Student: What is the target, and where does the binder sit on it?

Tutor: It is a secreted protein from Saccharothrix, possibly just one domain of it. The site combines a helical face, several strands and nearby loops. Every structure and binding effect discussed here is computed rather than measured.

Student: Here is the target sequence: MPPVDAECYVCSSASGERLHLWLKALPGGGVWAWLAESALPAVEFTREESDRLLTLWADLRRMLHAGESSDQLRCVVVTEVDSRQRTVLVYGLQEGFITYWRVGEPRDPVLLDLNAMDELIEAWTDVRT

And here is the starting binder, a nanobody: QVQLVESGGGLVQAGDSLRLSCAASGRTSDDRLDAWFRQAPGKEREFVAAILWDAGETYYADSVRGRFTISKDNAKNTVNLRMNSLKSEDTAIYYCAATPLTFLIPVNGPGDYDYWGQGTQVTVSS

A model of the two together, with the target as the first chain:
């Protein structure tokens, strides 16, 4: 169940499944993020990690807008509270879409067009403020 | 410190297969990204394939997808590249590379890999 103080961002998977990304602020400007359809636990981003993720998203959005291809594959590793546990997120740029996928789950990535990417950036930024 | 040594290069004919190996030694970690890059004469070093060591997830350049397979051998601490259906365009020096996982690695970006082997020549004749 999502925490009482979390806010929901609705998005879609590549197979067309409706997904619910829950976001909440963490002390110090971090972000807690949980994809409700995932069997894996929530991911916690520090302020620095969140800043770098927003930079990545802005770059991917710019590339998508320009019609660029997926020669800019990215691998994002997030250290959990215990630095021995790591989360691996993979971002890609495909024809017309940014994809986001968490390693350890069946391959059905979150699929983001320009509008969905803008909404995600806005939701993420609002949570941190 | 990590040291990487490639082996398995050589001269083959178009259509042949070849298997490259990269042996890692020193202080290695399962939290790493291993890759193969290649460089043909007069060209920039280009991404070929990568593997997330712990998770086993793989990535390929479009030019080799379906023909090349990257894999690992935990017991030998090696990363292997099996190259099938070789073409003259595959002629290059092949380098293995590795880097510890950090927050944000471009998988196909050579500038983000900390450790490099010295390379092994692959020549594909017609």
């Amino acid at each position: 169940m999502p925490p009482v103080d979390a806010e929901c961002y609705v998005c879609s998977s590549a197979s067309g499944e409706r997904l619910h990304l829950w976001l909440k602020a963490l002390p110090g400007g971090g972000v807690w993020a949980w994809l409700a359809e995932s069997a894996l636990p929530a991911v916690e981003f520090t302020r620095e990690e969140s800043d770098r993720l927003l930079t990545l998203w802005a770059d991917l959005r710019r590339m998508l807008h320009a019609g660029e291809s997926s020669d800019q594959l990215r691998c994002v590793v997030v250290t959990e509270v215990d630095s021995r546990q790591r989360t691996v997120l993979v971002y890609g740029l495909q024809e017309g879409f940014i994809t986001y996928w968490r390693v350890g789950e069946p391959r059905d990535p979150v699929l983001l067009d320009l509008n969905a990417m803008d909404e995600l950036i806005e939701a993420w930024t609002d949570v941190r403020t | 410190q990590v040291q990487l040594v490639e082996s398995g290069g050589g001269l083959v004919q178009a259509g042949d297969s070849l298997r490259l190996s990269c042996a890692a030694s020193g202080r290695t970690s399962d939290d790493r990204l291993d890759a193969w890059f290649r460089q043909a004469p007069g060209k920039e070093r280009e991404f070929v394939a990568a593997i997330l060591w712990d998770a086993g997830e793989t990535y390929y350049a479009d030019s080799v997808r379906g023909r090349f397979t990257i894999s690992k051998d935990n017991a030998k601490n090696t990363v292997n590249l099996r190259m099938n259906s070789l073409k003259s365009e595959d002629t290059a020096i092949y380098y293995c590379a590795a880097t510890p996982l950090t927050f944000l690695i471009p998988v196909n970006g050579p500038g983000d890999y900390d450790y490099w082997g010295q390379g092994t020549q692959v020549t594909v004749s017609s």

How do they meet?

Tutor: Numbering each chain sequentially, the binder's CDR3 loop pairs backbone to backbone with target Leu73 and Cys75, and reaches the helix with its side chains. CDR2 lies by target Val90 and Trp101, while CDR1 forms a salt bridge with target Arg86.

Student: What does p.Ile105Trp do in CDR3?

Tutor: Computed binding goes down sharply. Ile105 makes a backbone hydrogen bond with target Cys75, whereas the variant has no reliable predicted placement. Tryptophan has the same backbone groups, so its bulk may be what disturbs the pairing.

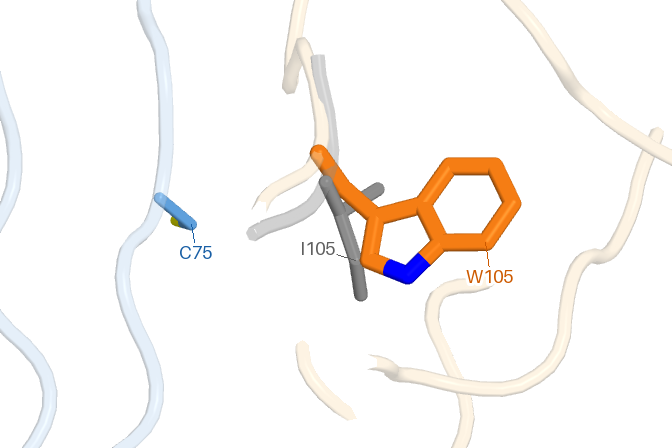
The p.Ile105Trp swap beside target Cys75, with the old side chain gray, the new one orange and the target blue. Throughout, dashed lines are the polar contacts of just the one model drawn; the text goes by what most predictions agree on, which may be fewer bonds.

Student: And p.Leu52Phe, in CDR2?

Tutor: This variant is less likely to bind than the start, by the model. Leu52 only grazes target Cys75, Val88 and Val103. The phenylalanine's contacts are uncertain, but a light touch need not mean there is room for a rigid ring.

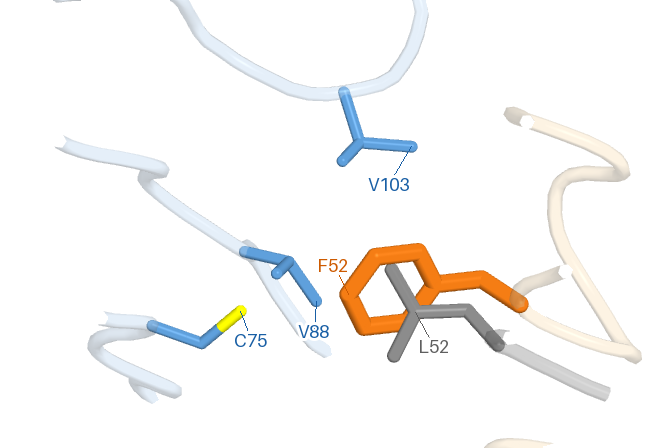
The p.Leu52Phe swap with target Cys75, Val88 and Val103.

Student: How does p.Leu101Val fare in CDR3?

Tutor: Computed binding goes down. Leu101 rests against target Val77, and the variant cannot be placed with confidence. Valine is also hydrophobic, but it is shorter and may not reach as well.

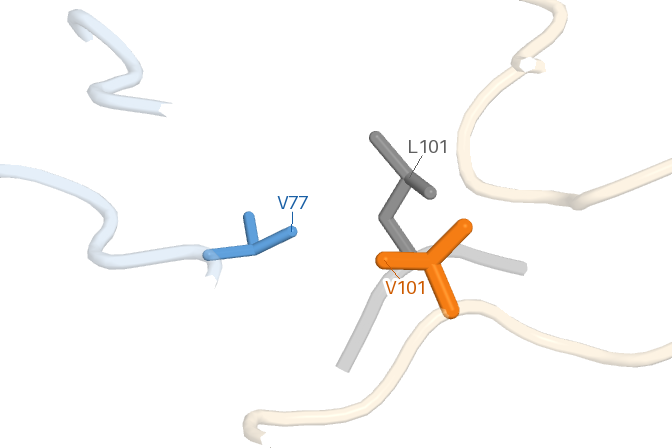
The p.Leu101Val swap near target Val77.

Student: What about p.Ile105Tyr?

Tutor: The model makes it less likely to bind. No dependable arrangement emerges to show whether the backbone bond to target Cys75 survives. Together with the tryptophan result, this suggests that large aromatics fit this part of CDR3 poorly.

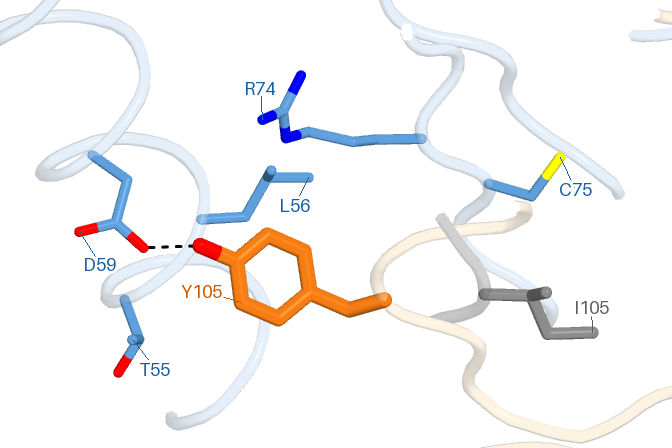
The p.Ile105Tyr swap with target Thr55, Leu56, Asp59, Arg74 and Cys75.

Student: What happens with p.Leu101Pro?

Tutor: Computed binding goes down against the start. Leucine's contact with target Val77 gives way to an uncertain placement. Proline restricts the backbone and, like valine, has less reach, which could account for both results here.

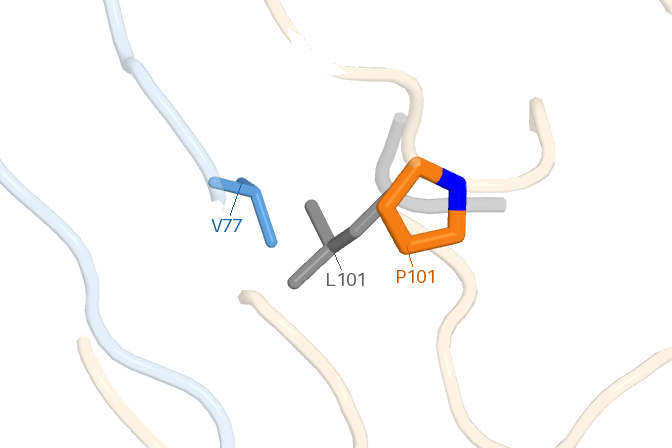
The p.Leu101Pro swap beside target Val77.

Student: Back in CDR2, what does p.Leu52Asn do?

Tutor: It is far less likely to bind, by the model. Leucine sits at the edge of target Cys75, Val88 and Val103, a largely nonpolar patch. Asparagine's position is unresolved, but its amide might shed water there without finding a partner. Leucine seems to offer both suitable size and suitable chemistry.

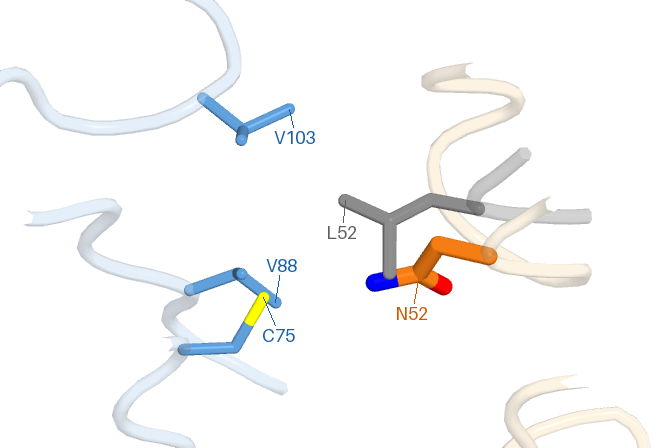
The p.Leu52Asn swap with target Cys75, Val88 and Val103.

Student: And p.Phe103Gln, in CDR3?

Tutor: Computed binding goes down steeply. The binder's Phe103 nestles among target Phe45, Glu49, Arg52, Val76 and Val78, between helix and strand. Even charged residues offer carbon segments for a ring to lean on. The variant has no trustworthy fit, plausibly because a flexible, polar side chain cannot replace that broad surface.

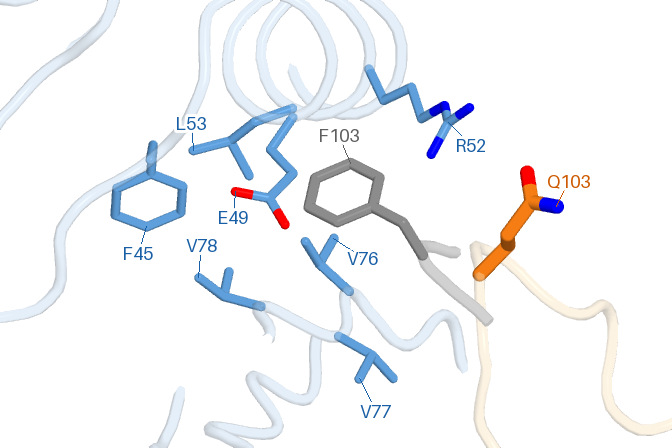
The p.Phe103Gln swap among target Phe45, Glu49, Arg52, Leu53 and Val76 to Val78.

Student: What about p.Phe103Tyr?

Tutor: By the model, it is less likely to bind, though the drop is smaller than with glutamine. The ring remains, but its seat between the target's helix and strand is no longer assured. The added hydroxyl may be crowded or lack a partner.

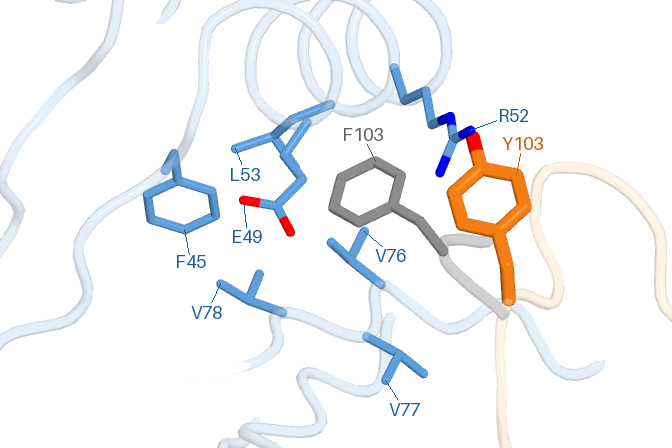
The p.Phe103Tyr swap among target Phe45, Glu49, Arg52, Leu53 and Val76 to Val78.

Student: And p.Phe103Val?

Tutor: Computed binding goes down a long way, and no clear contacts replace those of the ring. Valine is probably too small to span the gap from target Arg52 to Val76, so hydrophobicity alone seems insufficient. The starting design is still the current lead.

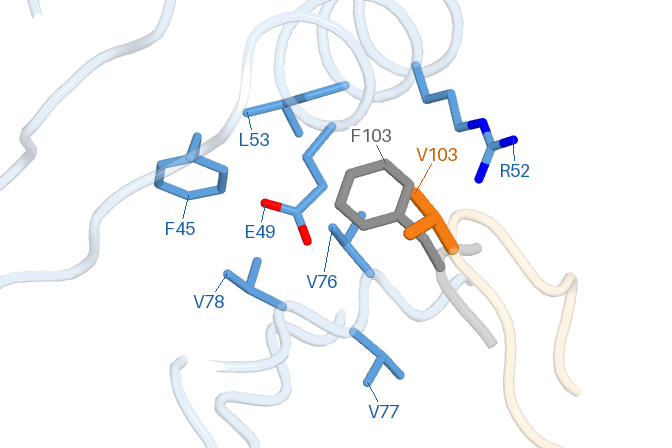
The p.Phe103Val swap among target Phe45, Glu49, Arg52, Leu53 and Val76 to Val78.

Student: What does p.Ala55Trp do in CDR2?

Tutor: Computed binding goes up sharply, making this the current lead. Alanine merely brushes target Val103. Tryptophan lies against target Gln85, Arg86, Val88 and Val103, and hydrogen bonds to the Arg86 backbone. Its indole likely helps by covering unused surface while supplying a hydrogen bond donor.

Elsewhere, binder Glu57 trades packing against target Trp101 for a hydrogen bond to it. Binder Phe103 and Val107 gain contact with target Leu53 and Cys75, respectively, and binder Asp31 stops packing against target Arg86.

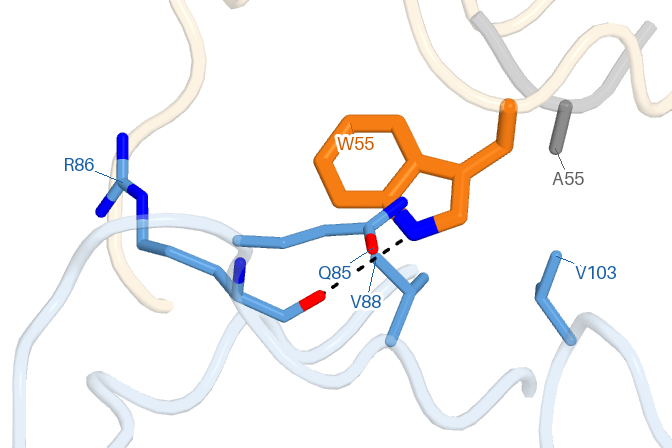
The p.Ala55Trp swap with target Gln85, Arg86, Val88 and Val103.

Student: With Trp55 carried forward, how does p.Glu57Trp fare in the same loop?

Tutor: It is less likely to bind than the current lead, by the model. Glu57 hydrogen bonds to target Trp101 and touches target Val103. Tryptophan contacts both, plus target Leu73, Cys75 and Val90, but the hydrogen bond disappears and binder Tyr59 loses its contact with Val90. The wider coverage apparently fails to repay those losses.

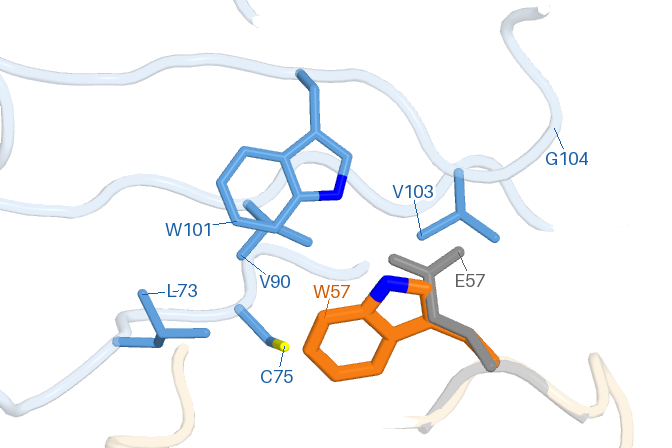
The p.Glu57Trp swap with target Leu73, Cys75, Val90, Trp101 and Val103.

Student: And p.Phe103Leu, in CDR3?

Tutor: Computed binding goes down heavily. In the current lead, Phe103 fits against target Glu49, Arg52, Leu53 and Val76, and shares a backbone hydrogen bond with target Val77. Leucine leaves the complex without a convincing arrangement. All the swaps here point to a preference for a flat, unsubstituted ring.

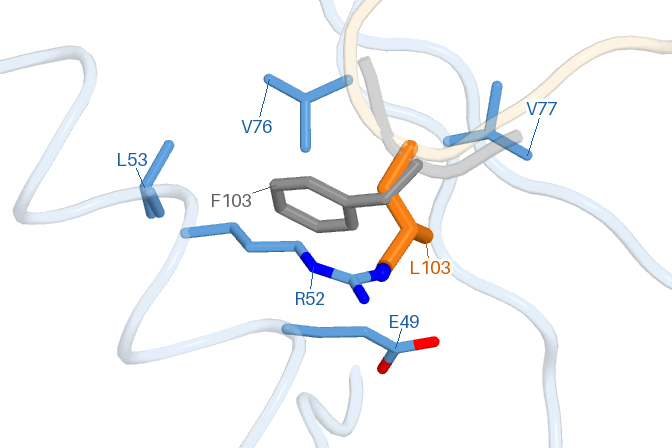
The p.Phe103Leu swap with target Glu49, Arg52, Leu53, Val76 and Val77.

Student: Further along CDR3, what does p.Asn108Gln do?

Tutor: The variant is more likely to bind, by the model, and becomes the current lead. Asparagine hydrogen bonds to the backbones of target Asp71 and Leu73 and touches target Gln72. Glutamine keeps all this, adding packing against Leu73 and a hydrogen bond from its own backbone to Gln72. The extra methylene may let the same amide settle more comfortably along this loop. Meanwhile, the backbone of binder Asp54 gains a hydrogen bond to target Gln85, and binder Val107 loses contact with target Cys75.

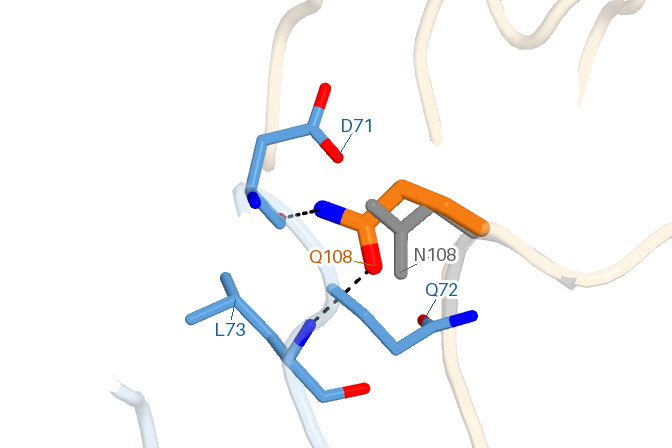
The p.Asn108Gln swap beside target Asp71, Gln72 and Leu73.

Student: Keeping Trp55 and Gln108, what about p.Pro106Val in CDR3?

Tutor: Computed binding goes up, so this swap joins the current lead. Proline only skims target Gln72, Leu73 and Arg74, while valine rests against Gln72. Valine also favors an extended backbone, which may suit a position between two residues that pair with the target's backbone.

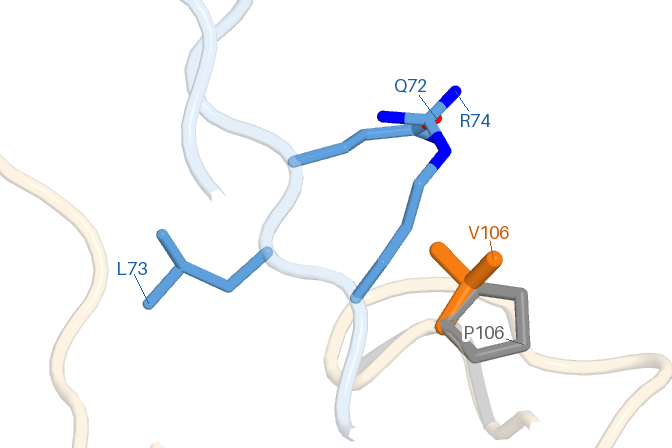
The p.Pro106Val swap beside target Gln72, Leu73 and Arg74.

Student: How does p.Glu57Met fare on that background?

Tutor: By the model, it is much less likely to bind. Methionine keeps the contact with target Val103 but loses the hydrogen bond to target Trp101. Binder Leu52 also loses its packing against Val103, and binder Asp54 a hydrogen bond to target Gln85. Both replacements for Glu57 remove the Trp101 bond, suggesting that it helps position CDR2.

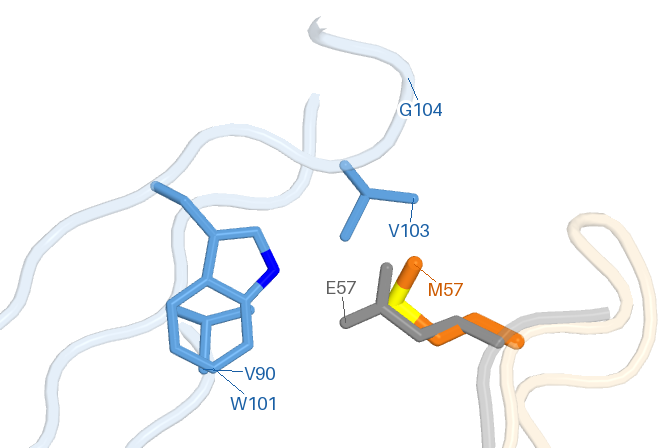
The p.Glu57Met swap with target Val90, Trp101, Val103 and Gly104.

Student: What does p.Asp31Tyr do in CDR1?

Tutor: Computed binding stays about level, and the swap is not carried forward. Aspartate's salt bridge with target Arg86 is replaced by tyrosine packing against target Gln85 and Arg86. Binder Asp54 loses its hydrogen bonds to Gln85, and binder Trp55 loses contact with that residue too. The gains and losses seem to cancel.

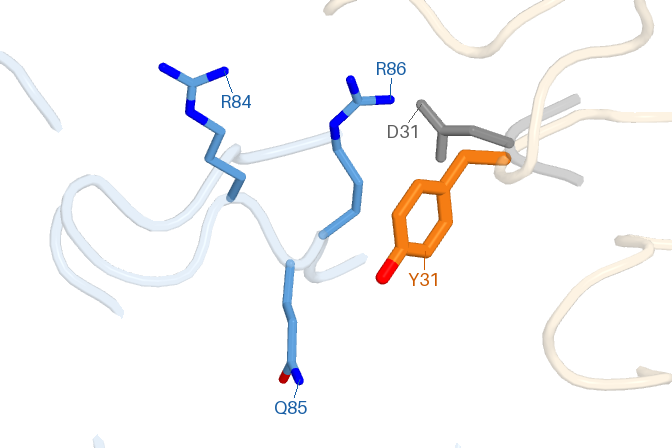
The p.Asp31Tyr swap near target Arg84, Gln85 and Arg86.

Student: Which design comes out best overall?

Tutor: The one carrying p.Ala55Trp/p.Pro106Val/p.Asn108Gln. Its computed binding is far above the start's, and its interface is predicted with confidence. Its sequence is: QVQLVESGGGLVQAGDSLRLSCAASGRTSDDRLDAWFRQAPGKEREFVAAILWDWGETYYADSVRGRFTISKDNAKNTVNLRMNSLKSEDTAIYYCAATPLTFLIVVQGPGDYDYWGQGTQVTVSS

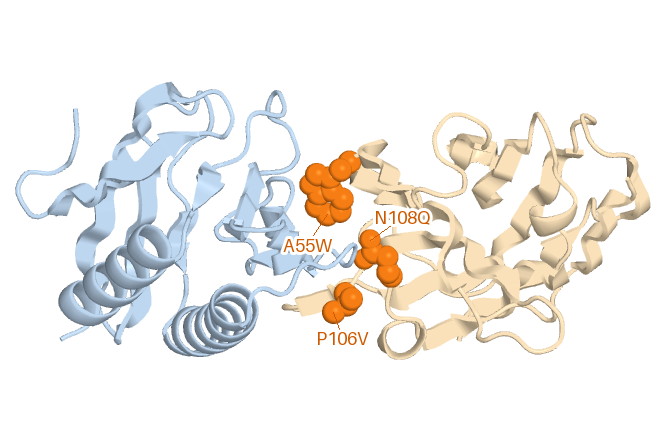
The final complex, with the target pale blue, the binder pale orange and the side chains changed by p.Ala55Trp/p.Pro106Val/p.Asn108Gln as orange spheres.

Student: So what does this target want from a binder?

Tutor: The predictions favor a CDR3 whose Ile105 and Val107 pair with the backbone of target Cys75 and Leu73. Around that pairing, they favor phenylalanine at binder position 103 between helix and strand, leucine at 101 reaching target Val77, valine at 106 against target Gln72, and glutamine's longer amide at 108.

In CDR2, they favor a medium aliphatic side chain at 52, a large aromatic hydrogen bond donor at 55, and glutamate at 57 to bond with target Trp101. Position 31 in CDR1 accepts either aspartate or tyrosine.

They disfavor aromatics at binder position 105, shorter side chains at 101, phenylalanine or asparagine at 52, and every replacement tried for Phe103. They also argue against trading Glu57's hydrogen bond for hydrophobic contact, even when the new side chain touches more of the target.